Fitting a nanobody to a DUF2203 protein

How can a binder cover greasy side chains when acidic groups and polar backbone lie right beside them? That is the problem posed by this site of helices, strands and loops on a DUF2203 domain-containing protein from Candidatus Woesearchaeota. Every structure and outcome here is a computed prediction, not a laboratory measurement.

Target sequence: MKTFSIEQAERLLPSVDKLVRKAQRLRDKVEWILESHEPVVEVNNETGFHLFVTEQVKVNREFHQLYYKLYGVLEKLAELGVIVTDIDEGLIDFPFKMNGREVLLCWQQGEDKLRFWREFDSALDERKPIVDMDELFAEDKRL

Starting nanobody: QVQLQESGGGLVQPGGSLRLSCAASGTFFSINRMGWYRQAPGKERELVASIAFLPYTYYAESVEGRFTISRDNVKNTLYLQMNSLKPEDTAMYYCRDNSGLSWGQGTQVTVSS

Predicted structure:
């Protein structure tokens, strides 16, 4: 897994913000079609395949075009090395290596810099200010 | 708003298998990171497995090679296939959207003779 410095992650925030906003718009359109039409056939899996077939050819074409665009945006986010924790809330995590272990630098859409981190296995409400992170790095300096 | 309901736990002998299910409501097309956690009596909750967008999966060392996480976005269901179960796997198992602030009721897995 790619890891970031704080400075690398903050330099990417404008690009991440743009991609998140585009993904949100595309996801809303995809969900509208899924909620507004009854499929004759539907198959989905976690590998990015989603077959959605209705009786209306134009709906089928629009869905698959939007779906591919959405997954293209998500692939760009993944290529940057970020984790999409919650697309609805705009929560993005940046893997960070701290004193030999992996943690997450947390960004929420609308924030202009990184202010929080959390343990890899923790929930958002367990996030900690980056100021506390300096104390953990002080242990490395003693070694 | 996502609501999660775990099922599929039970009593099983060592070496047995169980498949846990987590039905999600309100999430029809999930991109979000999701995971399975467990809590044994007297211990803290631990992450067992997680799945995120392409092609990321994570497994705790204690379960790697025995457990498999997967999800089905059509059924809005997260799965944990548990094979070669050991007494140490005895715990309450919870699914979670990693953005979520609350835990469900969980499903109990008990591995004993």
């Amino acid at each position: 897994m790619k890891t970031f410095s704080i400075e690398q992650a903050e330099r990417l925030l404008p690009s991440v913000d743009k991609l998140v906003r585009k993904a949100q718009r595309l996801r809303d359109k995809v969900e509208w079609i899924l909620e507004s039409h009854e499929p004759v056939v539907e198959v989905n899996n976690e590998t990015g395949f989603h077959l959605f077939v209705t009786e209306q050819v134009k709906v089928n074409r629009e869905f698959h075009q939007l779906y591919y665009k959405l997954y293209g945006v998500l692939e760009k986010l993944a290529e940057l090395g970020v984790i999409v924790t919650d697309i609805d809330e705009g929560l993005i995590d940046f893997p960070f290596k701290m004193n030999g272990r992996e943690v997450l630098l947390c960004w929420q859409q609308g924030e202009d810099k990184l202010r929080f981190w959390r343990e890899f296995d923790s929930a958002l409400d367990e996030r900690k200010p980056i100021v506390d992170m300096d104390e953990l790095f002080a242990e490395d300096k003693r070694l | 708003q996502v609501q999660l309901q775990e099922s599929g736990g039970g009593l099983v002998q060592p070496g047995g298998s169980l498949r846990l299910s987590c039905a999600a409501s309100g999430t029809f097309f999930s991109i979000n990171r999701m995971g399975w956690y467990r809590q044994a009596p007297g211990k803290e909750r631990e992450l067992v497995a997680s799945i995120a967008f392409l092609p990321y999966t994570y497994y705790a060392e204690s379960v790697e090679g025995r457990f498999t996480i997967s999800r089905d976005n059509v059924k809005n269901t997260l799965y944990l296939q548990m094979n070669s179960l050991k007494p140490e796997d005895t715990a309450m198992y919870y699914c979670r959207d990693n953005s979520g602030l609350s835990w469900g009721q969980g499903t109990q897995v008990t591995v004993s003779s």

Numbering runs sequentially along each chain, not by an antibody scheme. Each trial mutates the baseline, the best nanobody so far, and is compared with it. Mutations carry forward only when a variant becomes the baseline.

Problem 1. Binder F29, in CDR1, has no steady target contact. What does F to L at position 29 do to predicted affinity?

Solution. It leaves it about the same. Leucine finds no steady partner either, which probably explains why.

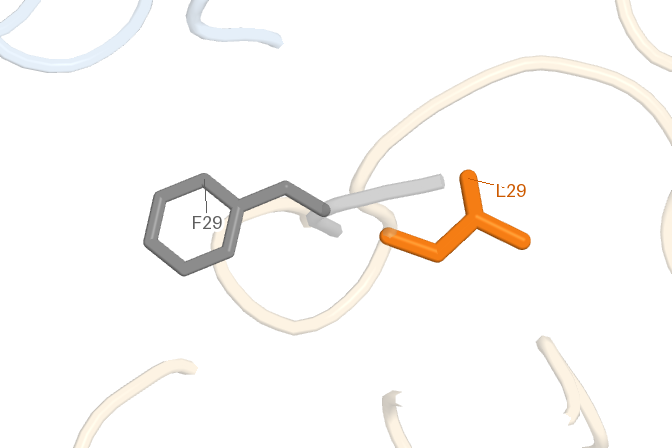
F to L at position 29, old side chain gray and new orange, with no target residue (blue elsewhere) near enough to draw. Each close-up shows one of several predicted models, with close polar atoms joined by dashes; some don't hold up in repeat predictions, and the text doesn't count them.

Problem 2. Binder Y58 rests on target F120, and binder L101 grazes target D125. With Y to D at position 58 and L to R at position 101, is predicted binding tighter or looser?

Solution. Neither. Aspartate still meets target F120, and arginine brushes target E89. Position 58 apparently can manage without a ring.

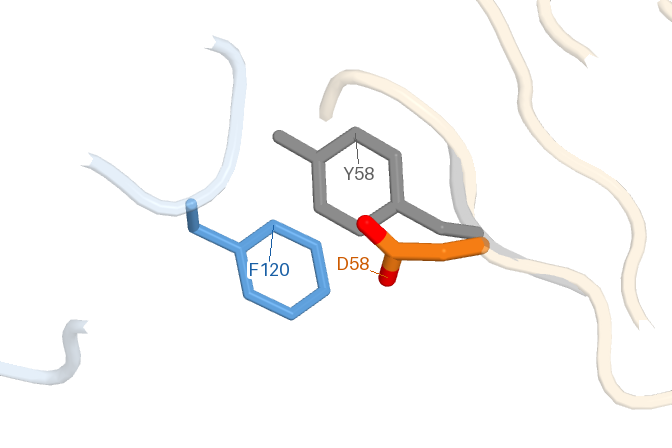
Y to D at position 58, beside target F120.

Problem 3. Binder R33 pairs its backbone with that of target strand residues V84 and T85, hydrogen bonds to the target F120 backbone, and sits near like-charged target R118. Does R to I at position 33 diminish predicted binding?

Solution. Yes, greatly. No reliable pose emerges. Isoleucine, branched close to its backbone, may disturb the strand pairing.

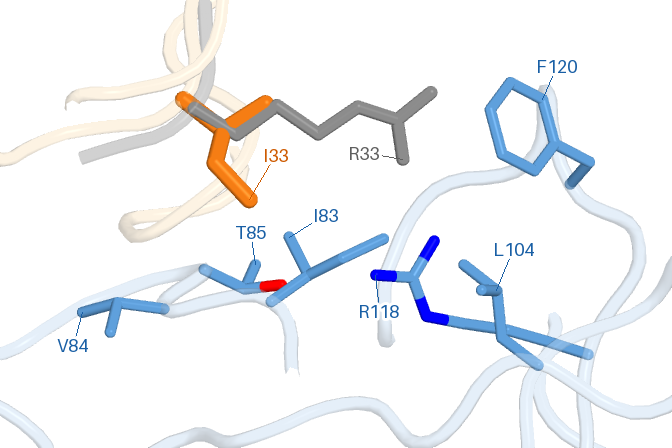
R to I at position 33, overlaid on the earlier pose near target V84, T85, R118 and F120.

Problem 4. A variant combines F to L at position 29, which lacks steady contacts, with N to D at position 32. Binder N32 lies against target T85 and D86 and hydrogen bonds to the target I87 backbone. Would dropping this variant mean missing a better binder?

Solution. No, predicted binding declines. Leucine grazes target R27, while aspartate keeps asparagine's contacts but brings negative charge beside target D86. Since the leucine alone is neutral, repulsion is the likely cause.

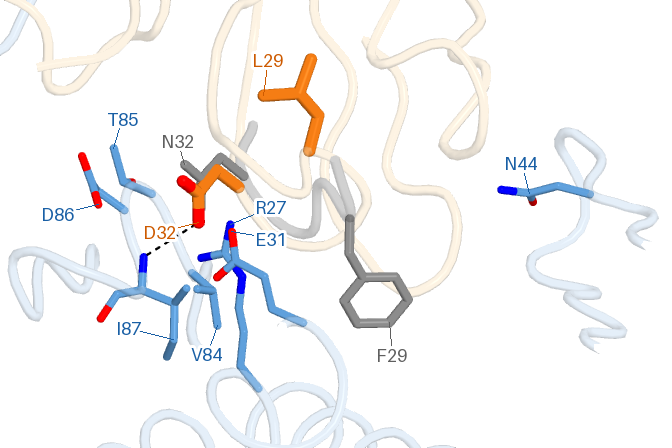
N to D at position 32 and F to L at position 29, with target R27, T85, D86 and I87.

Problem 5. Binder I31 nestles among target L74, V84 and I87, and binder Y56 touches target M1. What do I to M at position 31 and Y to I at position 56 do to predicted affinity?

Solution. They reduce it, and the pose becomes uncertain. Either mutation could spoil a hydrophobic fit.

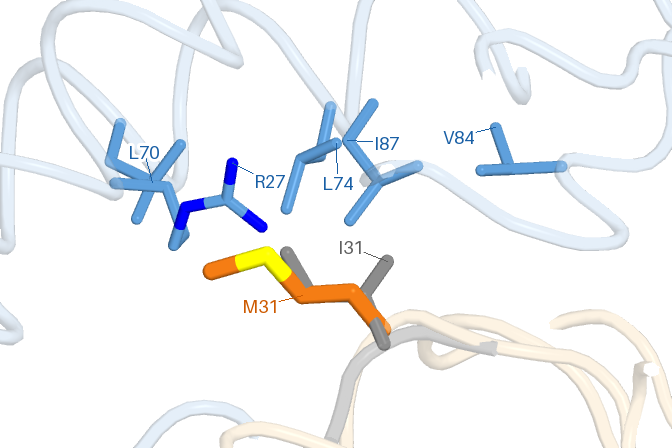
I to M at position 31, with target L74, V84 and I87.

Problem 6. In CDR2, binder I51 skims target E46, and binder Y58 meets target F120. With I to Y at position 51 and Y to N at position 58, is modelled binding tighter or looser?

Solution. Looser. With no dependable pose, contacts cannot explain the loss or assign it to either mutation.

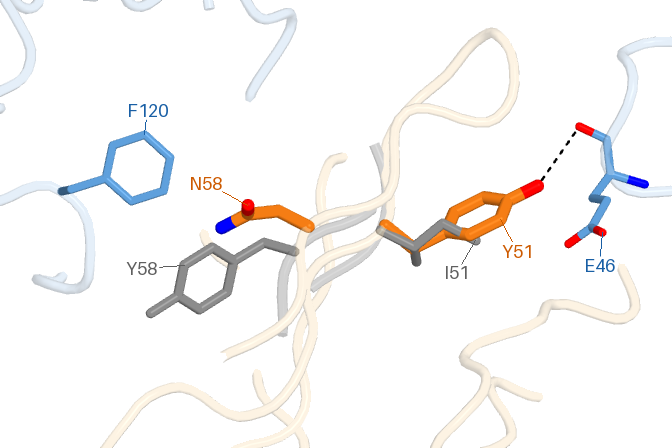
Y to N at position 58 and I to Y at position 51, with target E46 and F120.

Problem 7. Binder I51 skims target E46, and binder L54 leans on target E75. Do I to V at position 51 and L to F at position 54 diminish predicted binding?

Solution. No, it holds about level. Valine has no steady contact, and phenylalanine grazes target A78. Binder R33 trades its backbone bond with target V84 for packing against target T85, and binder Y56 bonds to the target G81 backbone, perhaps balancing the losses.

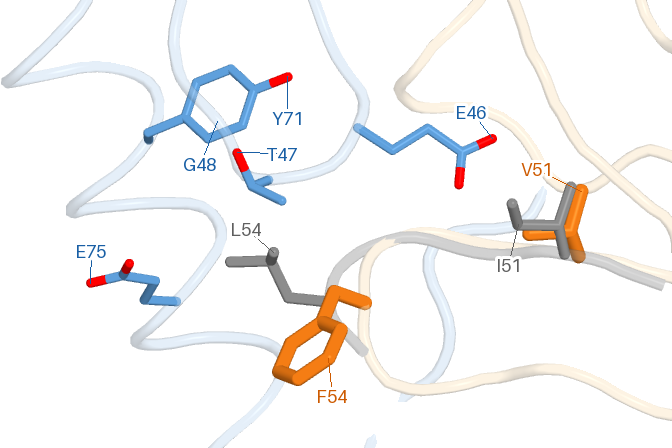
L to F at position 54 and I to V at position 51, with target E46, Y71 and E75.

Problem 8. Binder Y56 touches target M1. Would skipping Y to L at position 56 mean missing a better binder?

Solution. No, predicted binding weakens. Leucine makes no lasting contact, and binder R33 loses its backbone bond with target V84. Trial 7 tolerates losing that bond, so tyrosine's reach probably matters more.

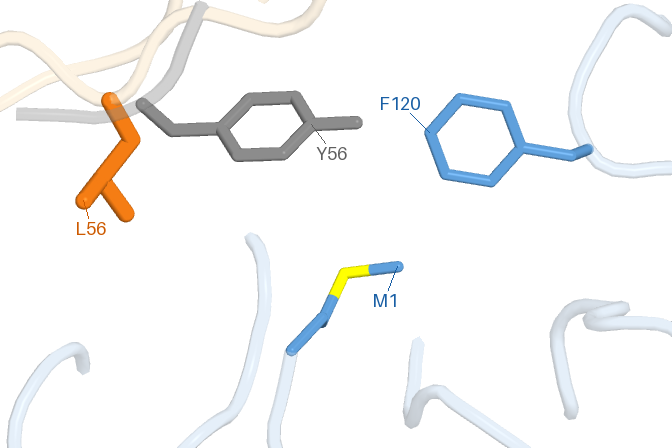
Y to L at position 56, with target M1 and F120.

Problem 9. Binder L101, in CDR3, only just reaches target D125. What does L to K at position 101 do to predicted affinity?

Solution. Very little. Lysine finds no steady partner, and binder N73 leaves target N44. Position 101 seems peripheral.

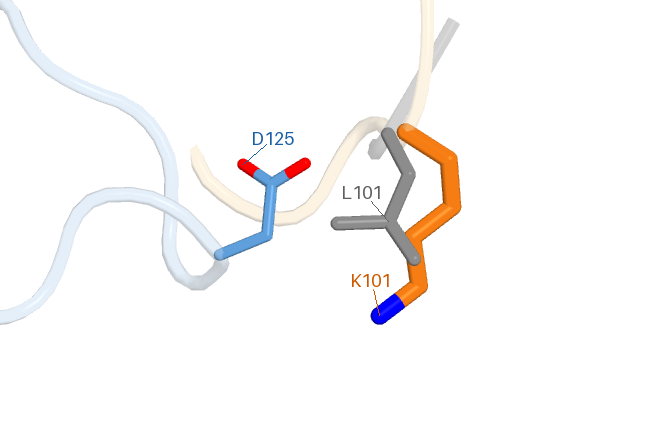
L to K at position 101, with target D125.

Problem 10. Binder L54 leans on target E75, while binder P55 has no steady contact. With L to G at position 54 and P to G at position 55, is predicted binding tighter or looser?

Solution. Tighter, and this becomes the baseline. The glycines offer only a brush with target A78, but the pose shifts. Binder A52, Y56 and V74 gain target I83, P95 and G48, respectively. Binder R33 loses its backbone bond with target T85, and binder L47 and N73 leave target F120 and N44. Together, the glycines may let CDR2 bend into a better fit.

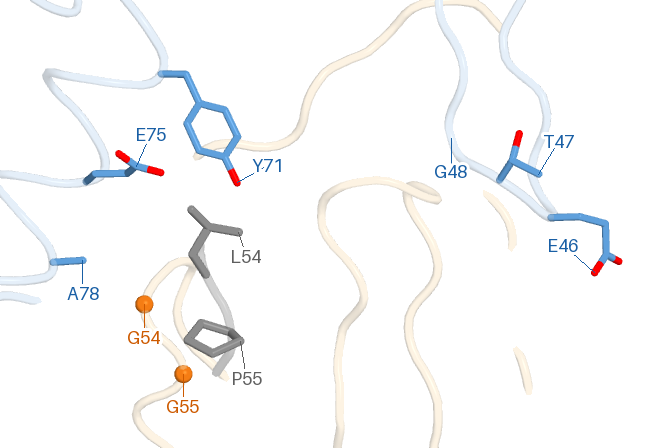
L to G at position 54 and P to G at position 55, with target Y71, E75 and A78.

Problem 11. Binder F29 now lies against target Y67, Y71 and L74, and binder A52 against target I83. Do F to Y at position 29 and A to I at position 52 diminish predicted binding?

Solution. Yes. The pose shifts, the new tyrosine loses the helix, and isoleucine stays on target I83. Despite gains elsewhere, binder Y56 parts from target I83, P95 and F120. The added hydroxyl, the added bulk or both may be responsible.

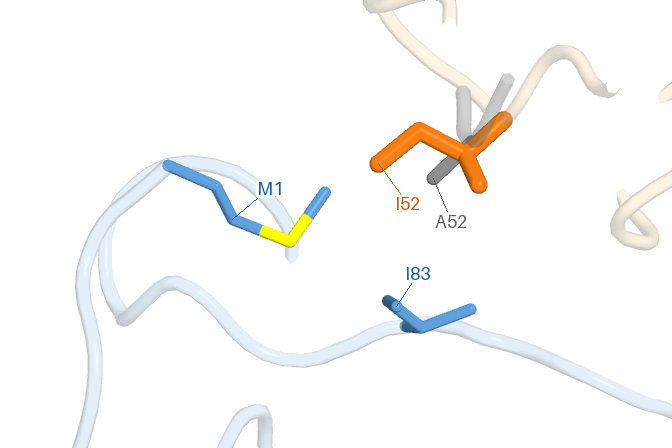
A to I at position 52, with target M1 and I83.

Problem 12. Binder F53 sits on target helix residues Y71 and L74. Would skipping F to W at position 53 mean missing a better binder?

Solution. Yes, predicted binding improves, and this becomes the baseline. Tryptophan keeps those contacts and adds target E75, so its larger ring probably covers the helix better.

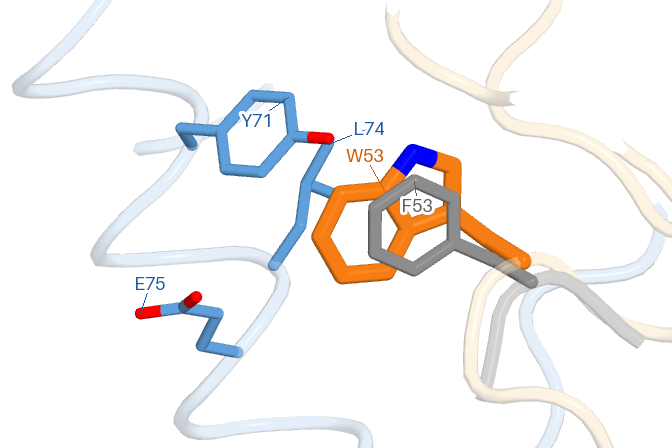
F to W at position 53, with target Y71, L74 and E75.

Problem 13. Binder R33 now touches target I83, bonds to the backbones of target V84 and F120, and remains near target R118. What does R to A at position 33 do to predicted affinity?

Solution. It stays about the same. Alanine keeps the backbone bond with target V84, and binder I31 gains target R27 and V84. Relief of repulsion may offset the lost contacts. Isoleucine's earlier failure may thus reflect shape, although the baselines differ.

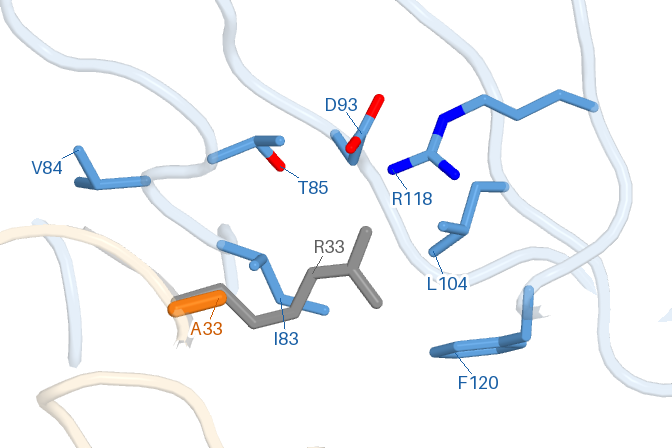
R to A at position 33, with target I83, V84, R118 and F120.

Problem 14. Binder S99, in CDR3, now only grazes target D86. With S to A at position 99, is predicted binding tighter or looser?

Solution. Neither. Alanine grazes the same residue, suggesting that the hydroxyl adds little in this pose.

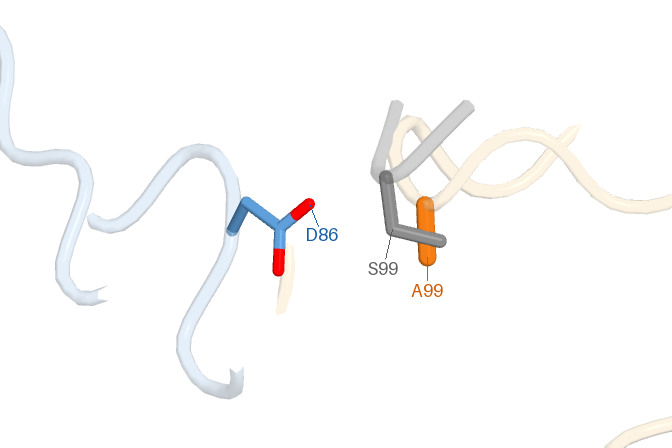
S to A at position 99, with target D86.

Problem 15. Binder I31 fits against target L74 and I87, and binder S50 brushes target F120. Do I to L at position 31 and S to G at position 50 diminish predicted binding?

Solution. Yes, sharply. Leucine leaves the hydrophobic patch for target R27, and glycine has no steady contact. Vacating the patch is a plausible cause, but neither mutation is tried alone.

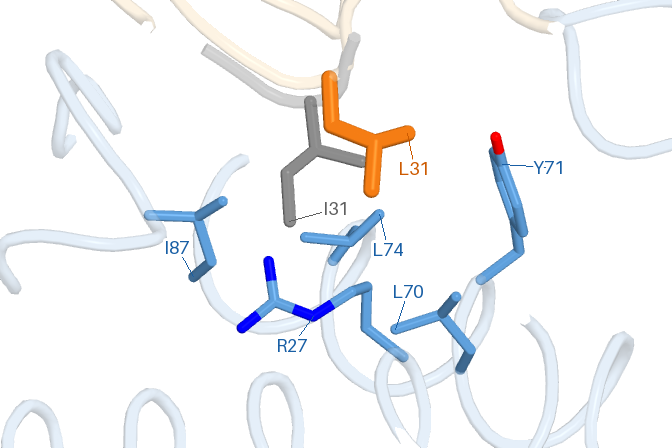
I to L at position 31, with target R27, L74 and I87.

Problem 16. Binder Y56 contacts target M1, I83, P95 and F120 and hydrogen bonds to target E102. Binder Y58 also meets target F120. Would dropping a variant with Y to F at position 56 and Y to V at position 58 mean missing a better binder?

Solution. No, predicted binding falls steeply, and no trustworthy pose remains. Losing the hydroxyl at 56, altering the packing at 58 or both could explain it.

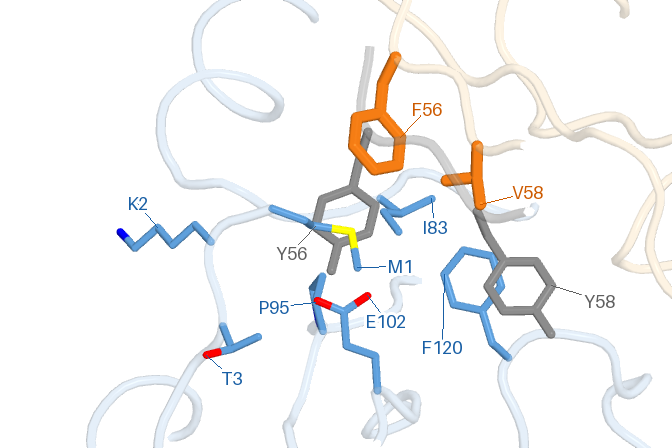
Y to F at position 56 and Y to V at position 58, with target I83, P95, E102 and F120.

Problem 17. Binder F29 now rests on target Y67 and L70, and binder S99 grazes target D86. What do F to L at position 29 and S to A at position 99 do to predicted affinity?

Solution. They raise it, giving a new baseline. Leucine keeps target L70, and alanine brushes target T85 and D86. Binder F28 gains target E31 and Y67, and binder I31 gains target V84. Alanine alone is neutral, which points to leucine or the combination. Unlike in trial 1, position 29 starts against the helix, where a smaller side chain may let its neighbours settle closer.

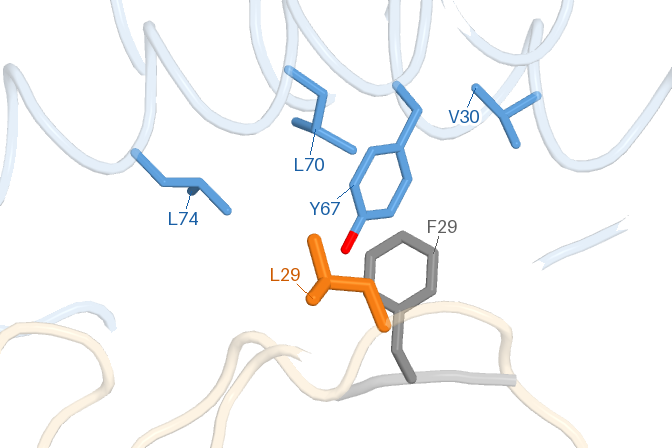
F to L at position 29, with target V30, Y67, L70 and L74.

Problem 18. Binder W53 covers target Y71, L74 and E75. With W to F at position 53, is predicted binding tighter or looser?

Solution. Far looser. Phenylalanine loses target E75, and the pose shifts. Binder N98 gains target D86, but binder F28 and L29 leave target Y67 and L70, respectively. Tryptophan seems to help hold CDR1 against the helix too.

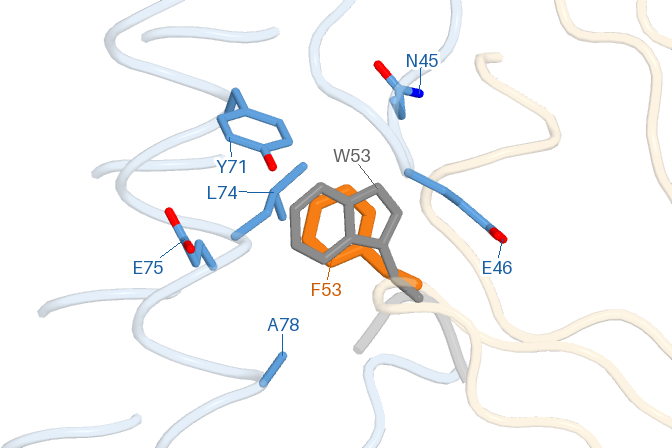
W to F at position 53, with target Y71, L74 and E75.

The best design comes from trial 17 and carries L29, W53, G54, G55 and A99. It is predicted to bind far better than the start, with a confidently modelled interface.

Final sequence: QVQLQESGGGLVQPGGSLRLSCAASGTFLSINRMGWYRQAPGKERELVASIAWGGYTYYAESVEGRFTISRDNVKNTLYLQMNSLKPEDTAMYYCRDNAGLSWGQGTQVTVSS

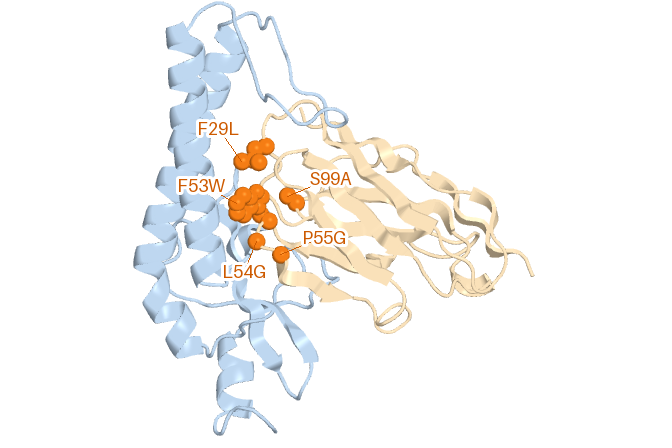
The final complex, with the target pale blue, the binder pale orange and side chains that differ from the start as orange spheres.

On the target's helices, the predictions favor well-fitted hydrophobic groups: binder F28 and L29 around target L70, a broad tryptophan at 53, and binder I31 bridging target L74, V84 and I87. Along the target strand, they favor neutral N32 over aspartate and a backbone bond from binder position 33, where arginine or alanine serves but isoleucine fares badly. In CDR2, they favor the glycine pair at 54 and 55, and tyrosine at 56 against target M1, I83, P95 and F120. Binder L47 and Y58 also cover target F120, while binder positions 99 and 101 tolerate the changes tried. The predictions argue against negative charge beside target D86, a smaller ring at binder position 53, and replacing binder Y56 or I31, though the evidence for I31 comes only from paired mutations.